Nanobody design against a Streptomyces ricin-type beta-trefoil lectin domain

This site on a ricin-type beta-trefoil lectin domain protein from Streptomyces mixes several kinds of chemistry. An arginine and an aspartate lie close to exposed valine and leucine side chains, bordered by loops rich in glycine and small polar residues. A binder has to cover the nonpolar patches without stranding the charges or backbone groups that would otherwise bond to water.

The target sequence is: MPVADPLPTASTFTLKGTGSGRCLDVPNGQTGVQVQIYACSGNANQTITRTSAGELRVSGKCLAANADGTTTGTKVILWACNGKTSQQWSFRVDGSIVNRSNGLVLDVTGAGTANGAKVQLWTGLGTANQTWTRS

The starting nanobody is: EVQLVESGGGTVQPGGSLRLSCEVSGTFFSIYRAGWDRQAPGKQRELVATIFSDGEAYYADSVKGRFAISRDKDKNTVYLEMNNLKPEDTAVYYCDVVTRNLVTGKYRHSWGQGTQVTVSS

Structure prediction before any mutation:
Amino acid sequence: MPVADPLPTASTFTLKGTGSGRCLDVPNGQTGVQVQIYACSGNANQTITRTSAGELRVSGKCLAANADGTTTGTKVILWACNGKTSQQWSFRVDGSIVNRSNGLVLDVTGAGTANGAKVQLWTGLGTANQTWTRS
Amino acid sequence: EVQLVESGGGTVQPGGSLRLSCEVSGTFFSIYRAGWDRQAPGKQRELVATIFSDGEAYYADSVKGRFAISRDKDKNTVYLEMNNLKPEDTAVYYCDVVTRNLVTGKYRHSWGQGTQVTVSS
């Protein structure tokens, strides 16, 4: 387990992208749809609960690599929690959030900053569109 | 600018082992992250192993427990130990490295040219 962000008891927060100032957002709370960034609202579709297993839950469902994808550009979606590493995430000291299935990170596609910019898995590049703060 | 030199590919029987190496050279850089990707004919390239600068490593489920990524900081070399190889592991393996320029602070993603691994009886 990464020492930079050990997994204590469950906690609830929003994820704010450093590059955009916007929050990770599940459009309409809908399962199966690619997550995005959107103006921070404090609503349930932007409220994330981190479990001791490394899941990031929104309204009882899990952020997941679509179809357990292992390639750059894999969509990040909300899906029923299934216990797989494709639904487990590690927080790194540099602010990146790593999918445990292969080490890709949460990435705002094309370094977009507008509402609705999509979130995908990509190679960790140390850039602001891959850096998140909890609040 | 950095250069990547890959080695260690080849043909082995099922159950065999190989060690891939990726030597990174250049001036004024540090390795932020390194990984190994593979691509079999007709398939998408997939990332199978990643190691970050602090030594933290991640693996695809298909290779977990069989492959080990590591690095030698003194030699700026990244390794992939591949054990209990299966025909499904046959692919071209690419080293991919993200370096940070120590003068400018900018990050750069570089790819190797690939090395063939063939697992066949």

All structures and binding outcomes here come from computation, not measurement. Numbering is sequential along each chain and follows no antibody scheme.

In the starting model, the binder's CDR2 meets target R92 with salt bridges from D54 and E56 and the ring of F52. Binder Y32, in CDR1, hydrogen-bonds to target D94, while CDR3 gathers around target L125. Each mutant is made from, and compared with, the best design so far, called the incumbent.

With D54E in CDR2, predicted affinity rises. Glutamate keeps the salt bridge to target R92 on a longer side chain. Binder Y32 gains a hydrogen bond to that arginine, and binder L47 a backbone hydrogen bond to target N102, so the benefit may come from a small shift across the interface. This mutant becomes the incumbent.

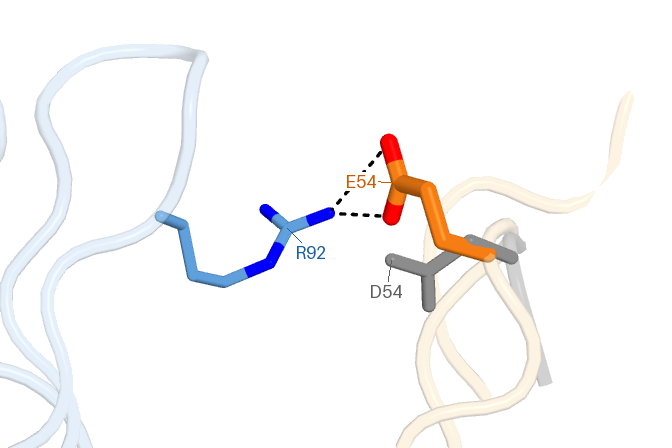
D54E beside target R92, with the old side chain in gray, the new one in orange and the target in blue. These views use one predicted model apiece and draw its polar contacts as dashes; the text goes by what most predictions agree on, which may be fewer bonds.

F52W in CDR2 makes predicted affinity fall sharply. Phenylalanine rests against target R92 and V98, and tryptophan also reaches V105 and G124. However, both newly gained hydrogen bonds disappear, as does the contact of binder Y58 with target N102. The larger ring probably makes room for itself at its neighbours' expense, and F52 stays.

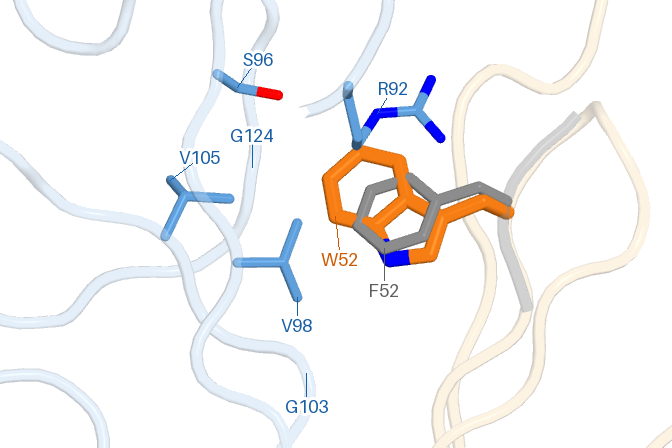
F52W among target R92, V98, V105 and G124.

Combining E54D and Y58F in CDR2 with Y107N in CDR3 raises predicted affinity. The restored aspartate still pairs with target R92. Without its hydroxyl, binder residue 58 keeps target S90 and V98 but leaves R100, N102 and G103. Binder N107 trades tyrosine's packing against target L125 and G126 for a hydrogen bond to the L125 backbone.

Binder R33 also gains a hydrogen bond to the backbone of target G124, while the bonds that arrived with D54E are lost. Polar partners plausibly suit this glycine-rich loop, whose backbone is easy to reach, but this comparison cannot credit any one replacement. All three are carried forward.

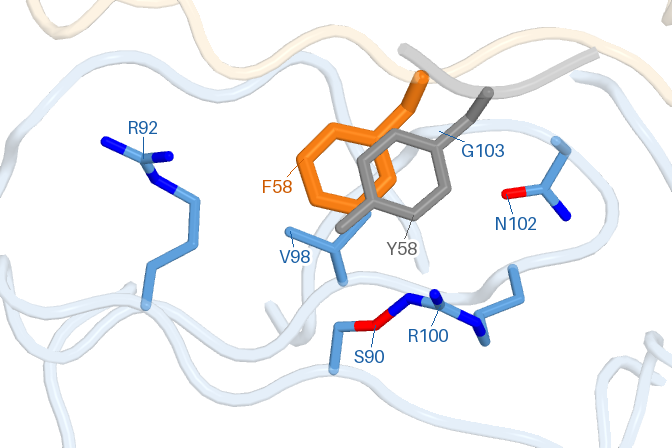
Y58F with target S90, R92, V98, R100, N102 and G103.

Predicted affinity rises when F52Y in CDR2 is paired with K106G in CDR3. Tyrosine lies against target R92 as phenylalanine does, and neither residue at binder position 106 touches the target consistently. The contacts do not explain the gain or show which replacement supplies it. Both enter the incumbent.

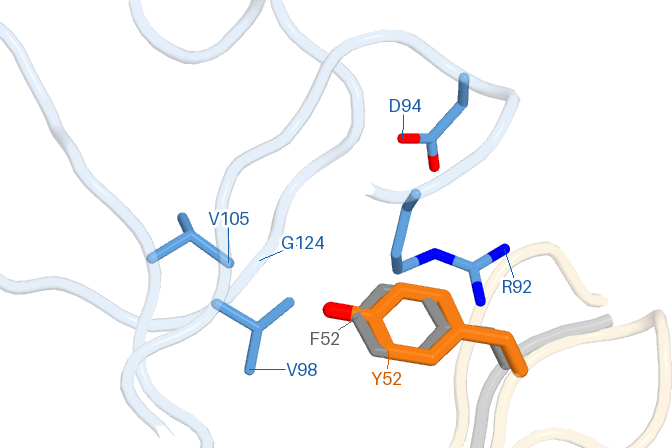
F52Y near target R92, D94 and V98.

Y32N in CDR1 together with Y52E in CDR2 brings a steep fall in predicted affinity. In the incumbent, binder Y32 bonds to target D94 and covers L125 and G126, while binder Y52 leans on target R92. The mutant cannot be placed reliably, so its contacts are unknown. Losing both rings may remove more packing than small polar groups can repay.

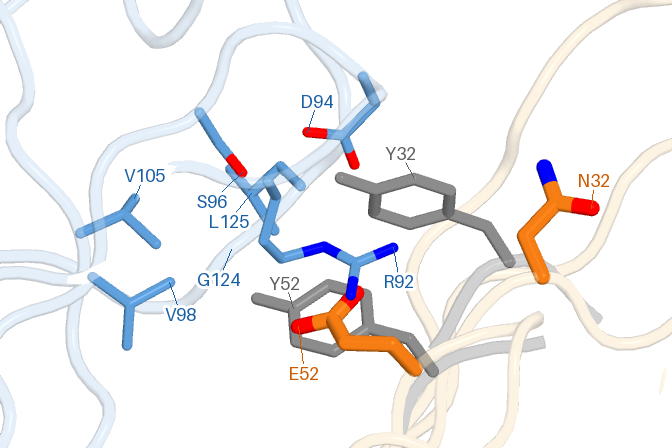
Y32N and Y52E laid onto the earlier design's pose, near target R92, D94 and L125.

For Y32K, F58I and R100K, one in each binder CDR, predicted affinity drops far below the incumbent's. The first two remove the rings that meet target D94 and V98, respectively, whereas the binder's R100 has no regular contact to lose. No dependable bound arrangement emerges. Offering a positive charge to target D94 is evidently not enough in this combination, though the loss cannot be assigned to one replacement.

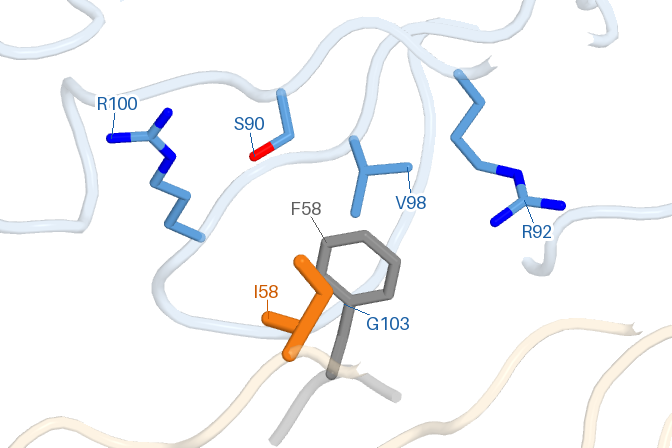
F58I with target S90, R92 and V98.

The single CDR2 replacement Y59K greatly lowers predicted affinity. Both side chains only graze target R100, S101 and N102. Other contacts shift: binder Q44 leaves target T71 and binder F58 leaves target R92, while binder T50 gains a hydrogen bond to the backbone of target N102. A positive charge near target R100 may be unfavorable, but such slight direct contacts leave the cause uncertain.

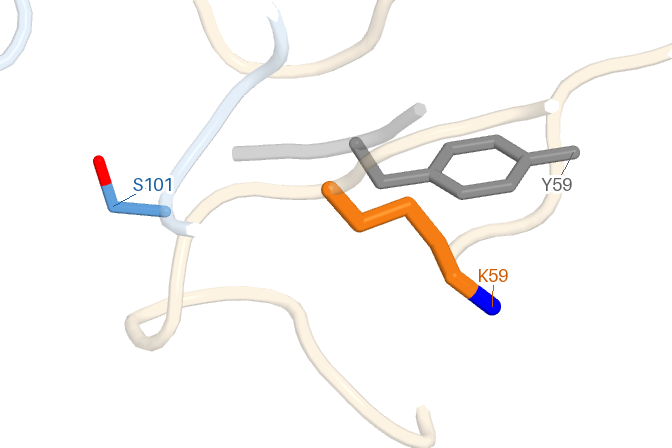
Y59K beside target S101.

Restoring the CDR2 hydroxyl with F58Y makes predicted affinity fall. Tyrosine regains target R100, N102 and G103 but gives up R92, and binder D61 loses its backbone hydrogen bond to target S101. The hydroxyl seems to alter how the binder sits against this loop. Tested alone, this position favors phenylalanine, which is retained.

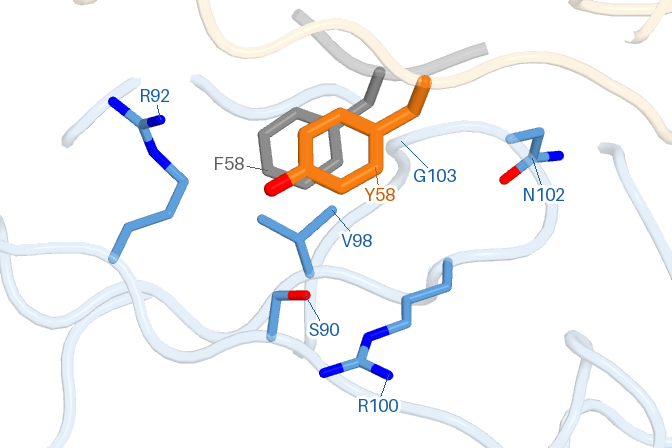
F58Y among target S90, R92, V98, R100, N102 and G103.

Predicted affinity falls with H109Q in CDR3. Histidine lies against both target T123 and L125, whereas glutamine keeps only T123, and the contacts of binder Q44, T50 and F58 shift as they do with Y59K. A flexible amide may span the two target side chains less well than a flat ring.

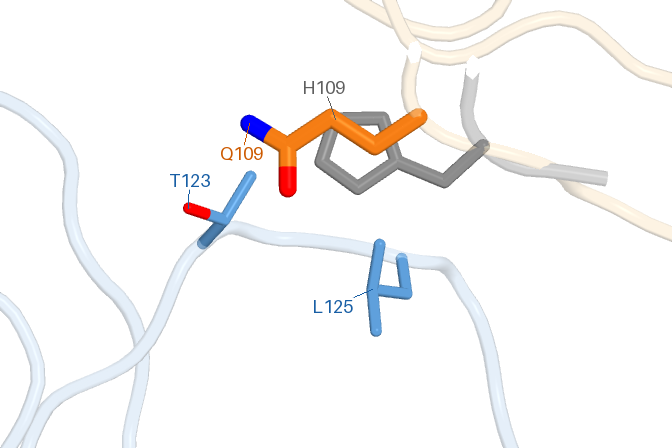
H109Q beside target T123 and L125.

At the same position, H109E lowers predicted affinity. Glutamate keeps target L125 and loses T123, and binder L47 comes away from target G103. Since the neutral and acidic replacements each lose one of histidine's partners, shape is a likelier explanation than charge alone. H109 stays.

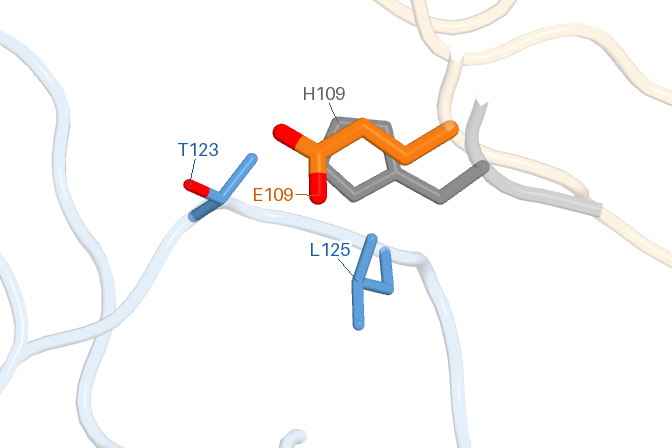
H109E beside target T123 and L125.

D96Y, at the base of CDR3, causes a large fall in predicted affinity. Aspartate only brushes target T123, while tyrosine settles against it, so the contacts do not account for the loss. The bulky ring or the missing charge might disturb the binder's own loop.

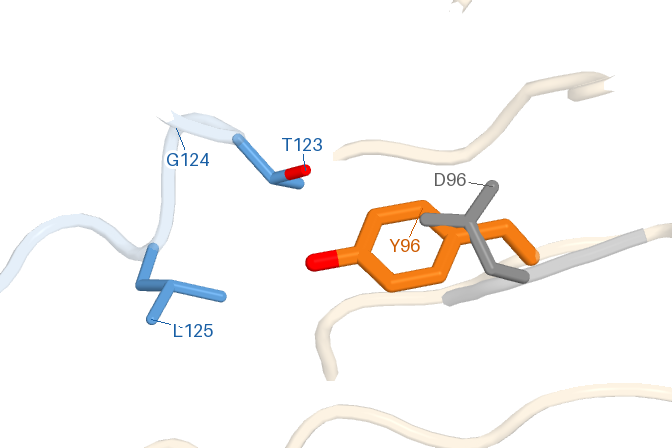
D96Y near target T123, G124 and L125.

When Y32L in CDR1 accompanies E56T in CDR2, predicted affinity falls steeply. Leucine cannot supply tyrosine's hydrogen bond to target D94, and threonine cannot replace glutamate's salt bridge to target R92. Either loss could matter, and the modelled complex is too uncertain to show what the new residues do.

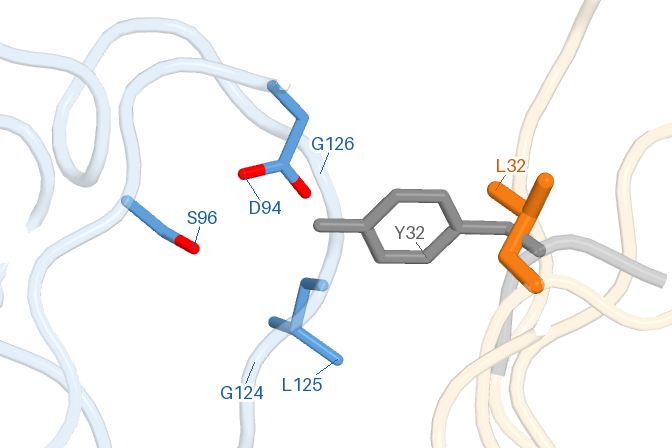
Y32L with target D94, L125 and G126.

The mutant carrying Y32F in CDR1 with Y52F and D54Y in CDR2 has much lower predicted affinity. It lacks the hydroxyl suited to target D94 and one of the carboxylates facing target R92, and its position on the target is unresolved. Earlier incumbents accommodate F52, so suspicion rests mainly on the other two replacements, without separating them.

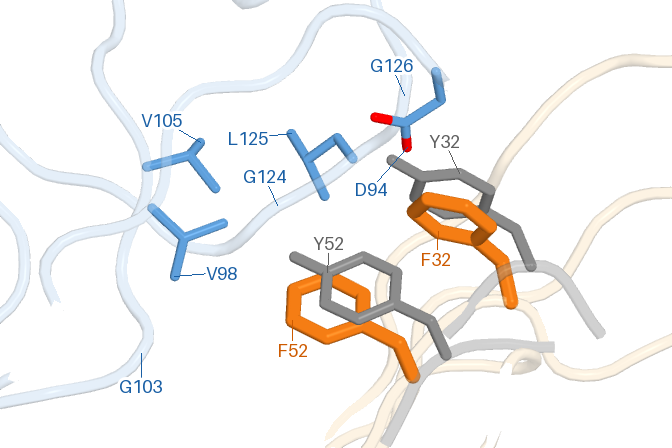
Y32F and Y52F near target D94, V98 and L125.

With A34M in CDR1, predicted affinity rises. Neither alanine nor methionine makes lasting contact with the target, but binder R33 gains a hydrogen bond to target T123, and binder N107 adds one to the backbone of target G126. Methionine may fill space within the nanobody and so help position these loops. The replacement is kept.

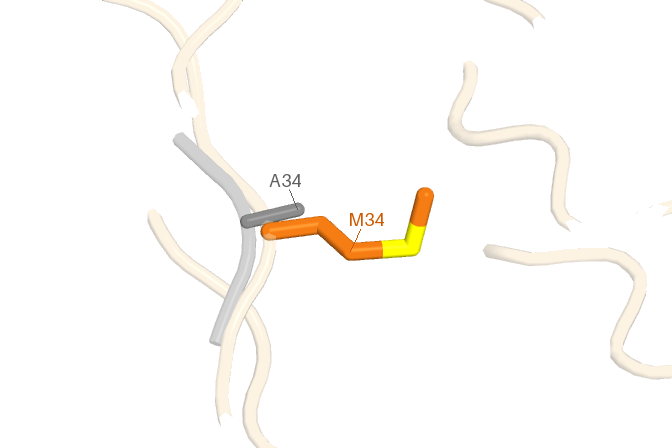
A34M, with no target residue close enough to be drawn.

Y52L in CDR2 sends predicted affinity sharply down. Tyrosine packs against target R92, whereas the leucine mutant yields no trustworthy placement. A flat aromatic face probably suits arginine's planar charged group better than a branched aliphatic chain does, although the tryptophan result suggests a size limit.

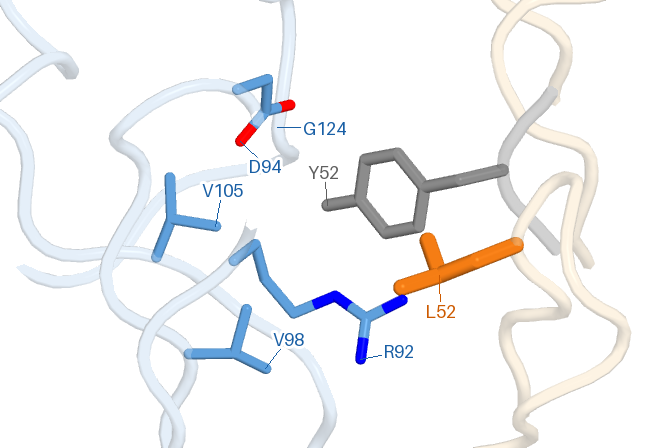
Y52L near target R92, D94 and V98.

Y59S in CDR2 leaves predicted affinity essentially unchanged. Tyrosine skims target R100 through G103, and serine remains at the fringe of R100 and S101. The ring thus appears dispensable, suggesting that the Y59K loss has more to do with adding lysine than with removing tyrosine. The incumbent stands.

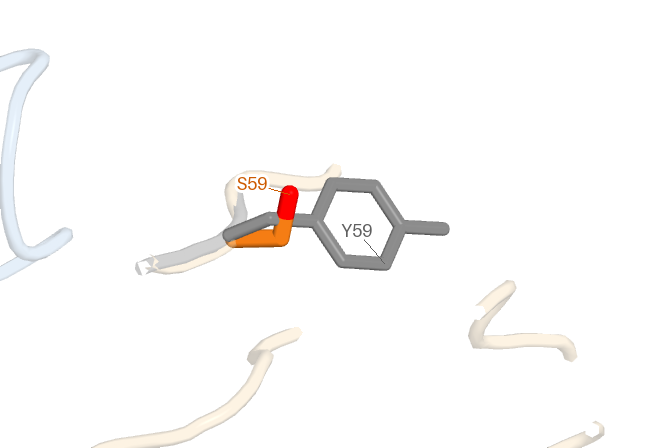
Y59S, with no target residue near enough to show.

The best design overall is the incumbent established by A34M. It differs from the start by A34M, F52Y, Y58F, K106G and Y107N, has much higher predicted affinity, and forms a confidently modelled interface.

Its sequence is: EVQLVESGGGTVQPGGSLRLSCEVSGTFFSIYRMGWDRQAPGKQRELVATIYSDGEAFYADSVKGRFAISRDKDKNTVYLEMNNLKPEDTAVYYCDVVTRNLVTGGNRHSWGQGTQVTVSS

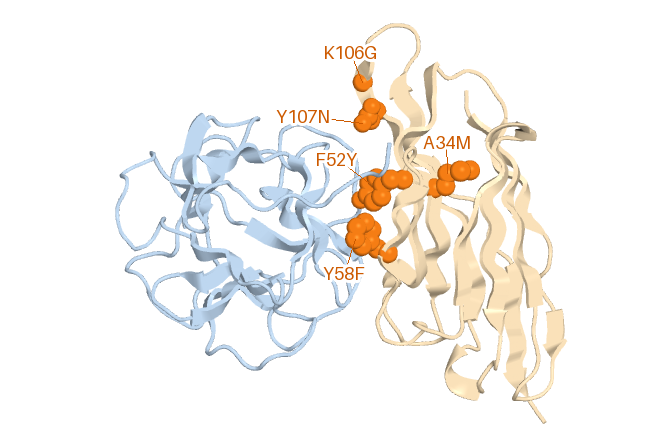
The final complex, with the target in pale blue, the binder in pale orange and side chains that differ from the start as orange spheres.

The predictions favor a binder that surrounds target R92 with acids at positions 54 and 56, a single aromatic ring at 52, and phenylalanine at 58, which also covers target S90 and V98. They favor keeping binder Y32 against target D94 and L125, though every replacement there comes with other changes. Along target T123 to G126, the preferred arrangement combines packing from binder V98 and H109 with hydrogen bonds from binder R33 and N107, apparently supported by M34. Framework residues Q44, L47, D61 and K64 complete the modelled interface.

On the binder, the predictions argue against tryptophan or leucine at 52, tyrosine at 58 or 96, lysine at 59, and glutamine or glutamate at 109. Touching more of the target is not sufficient, since the larger side chains at 52, 58 and 96 in those mutants can widen contact and still lower predicted affinity.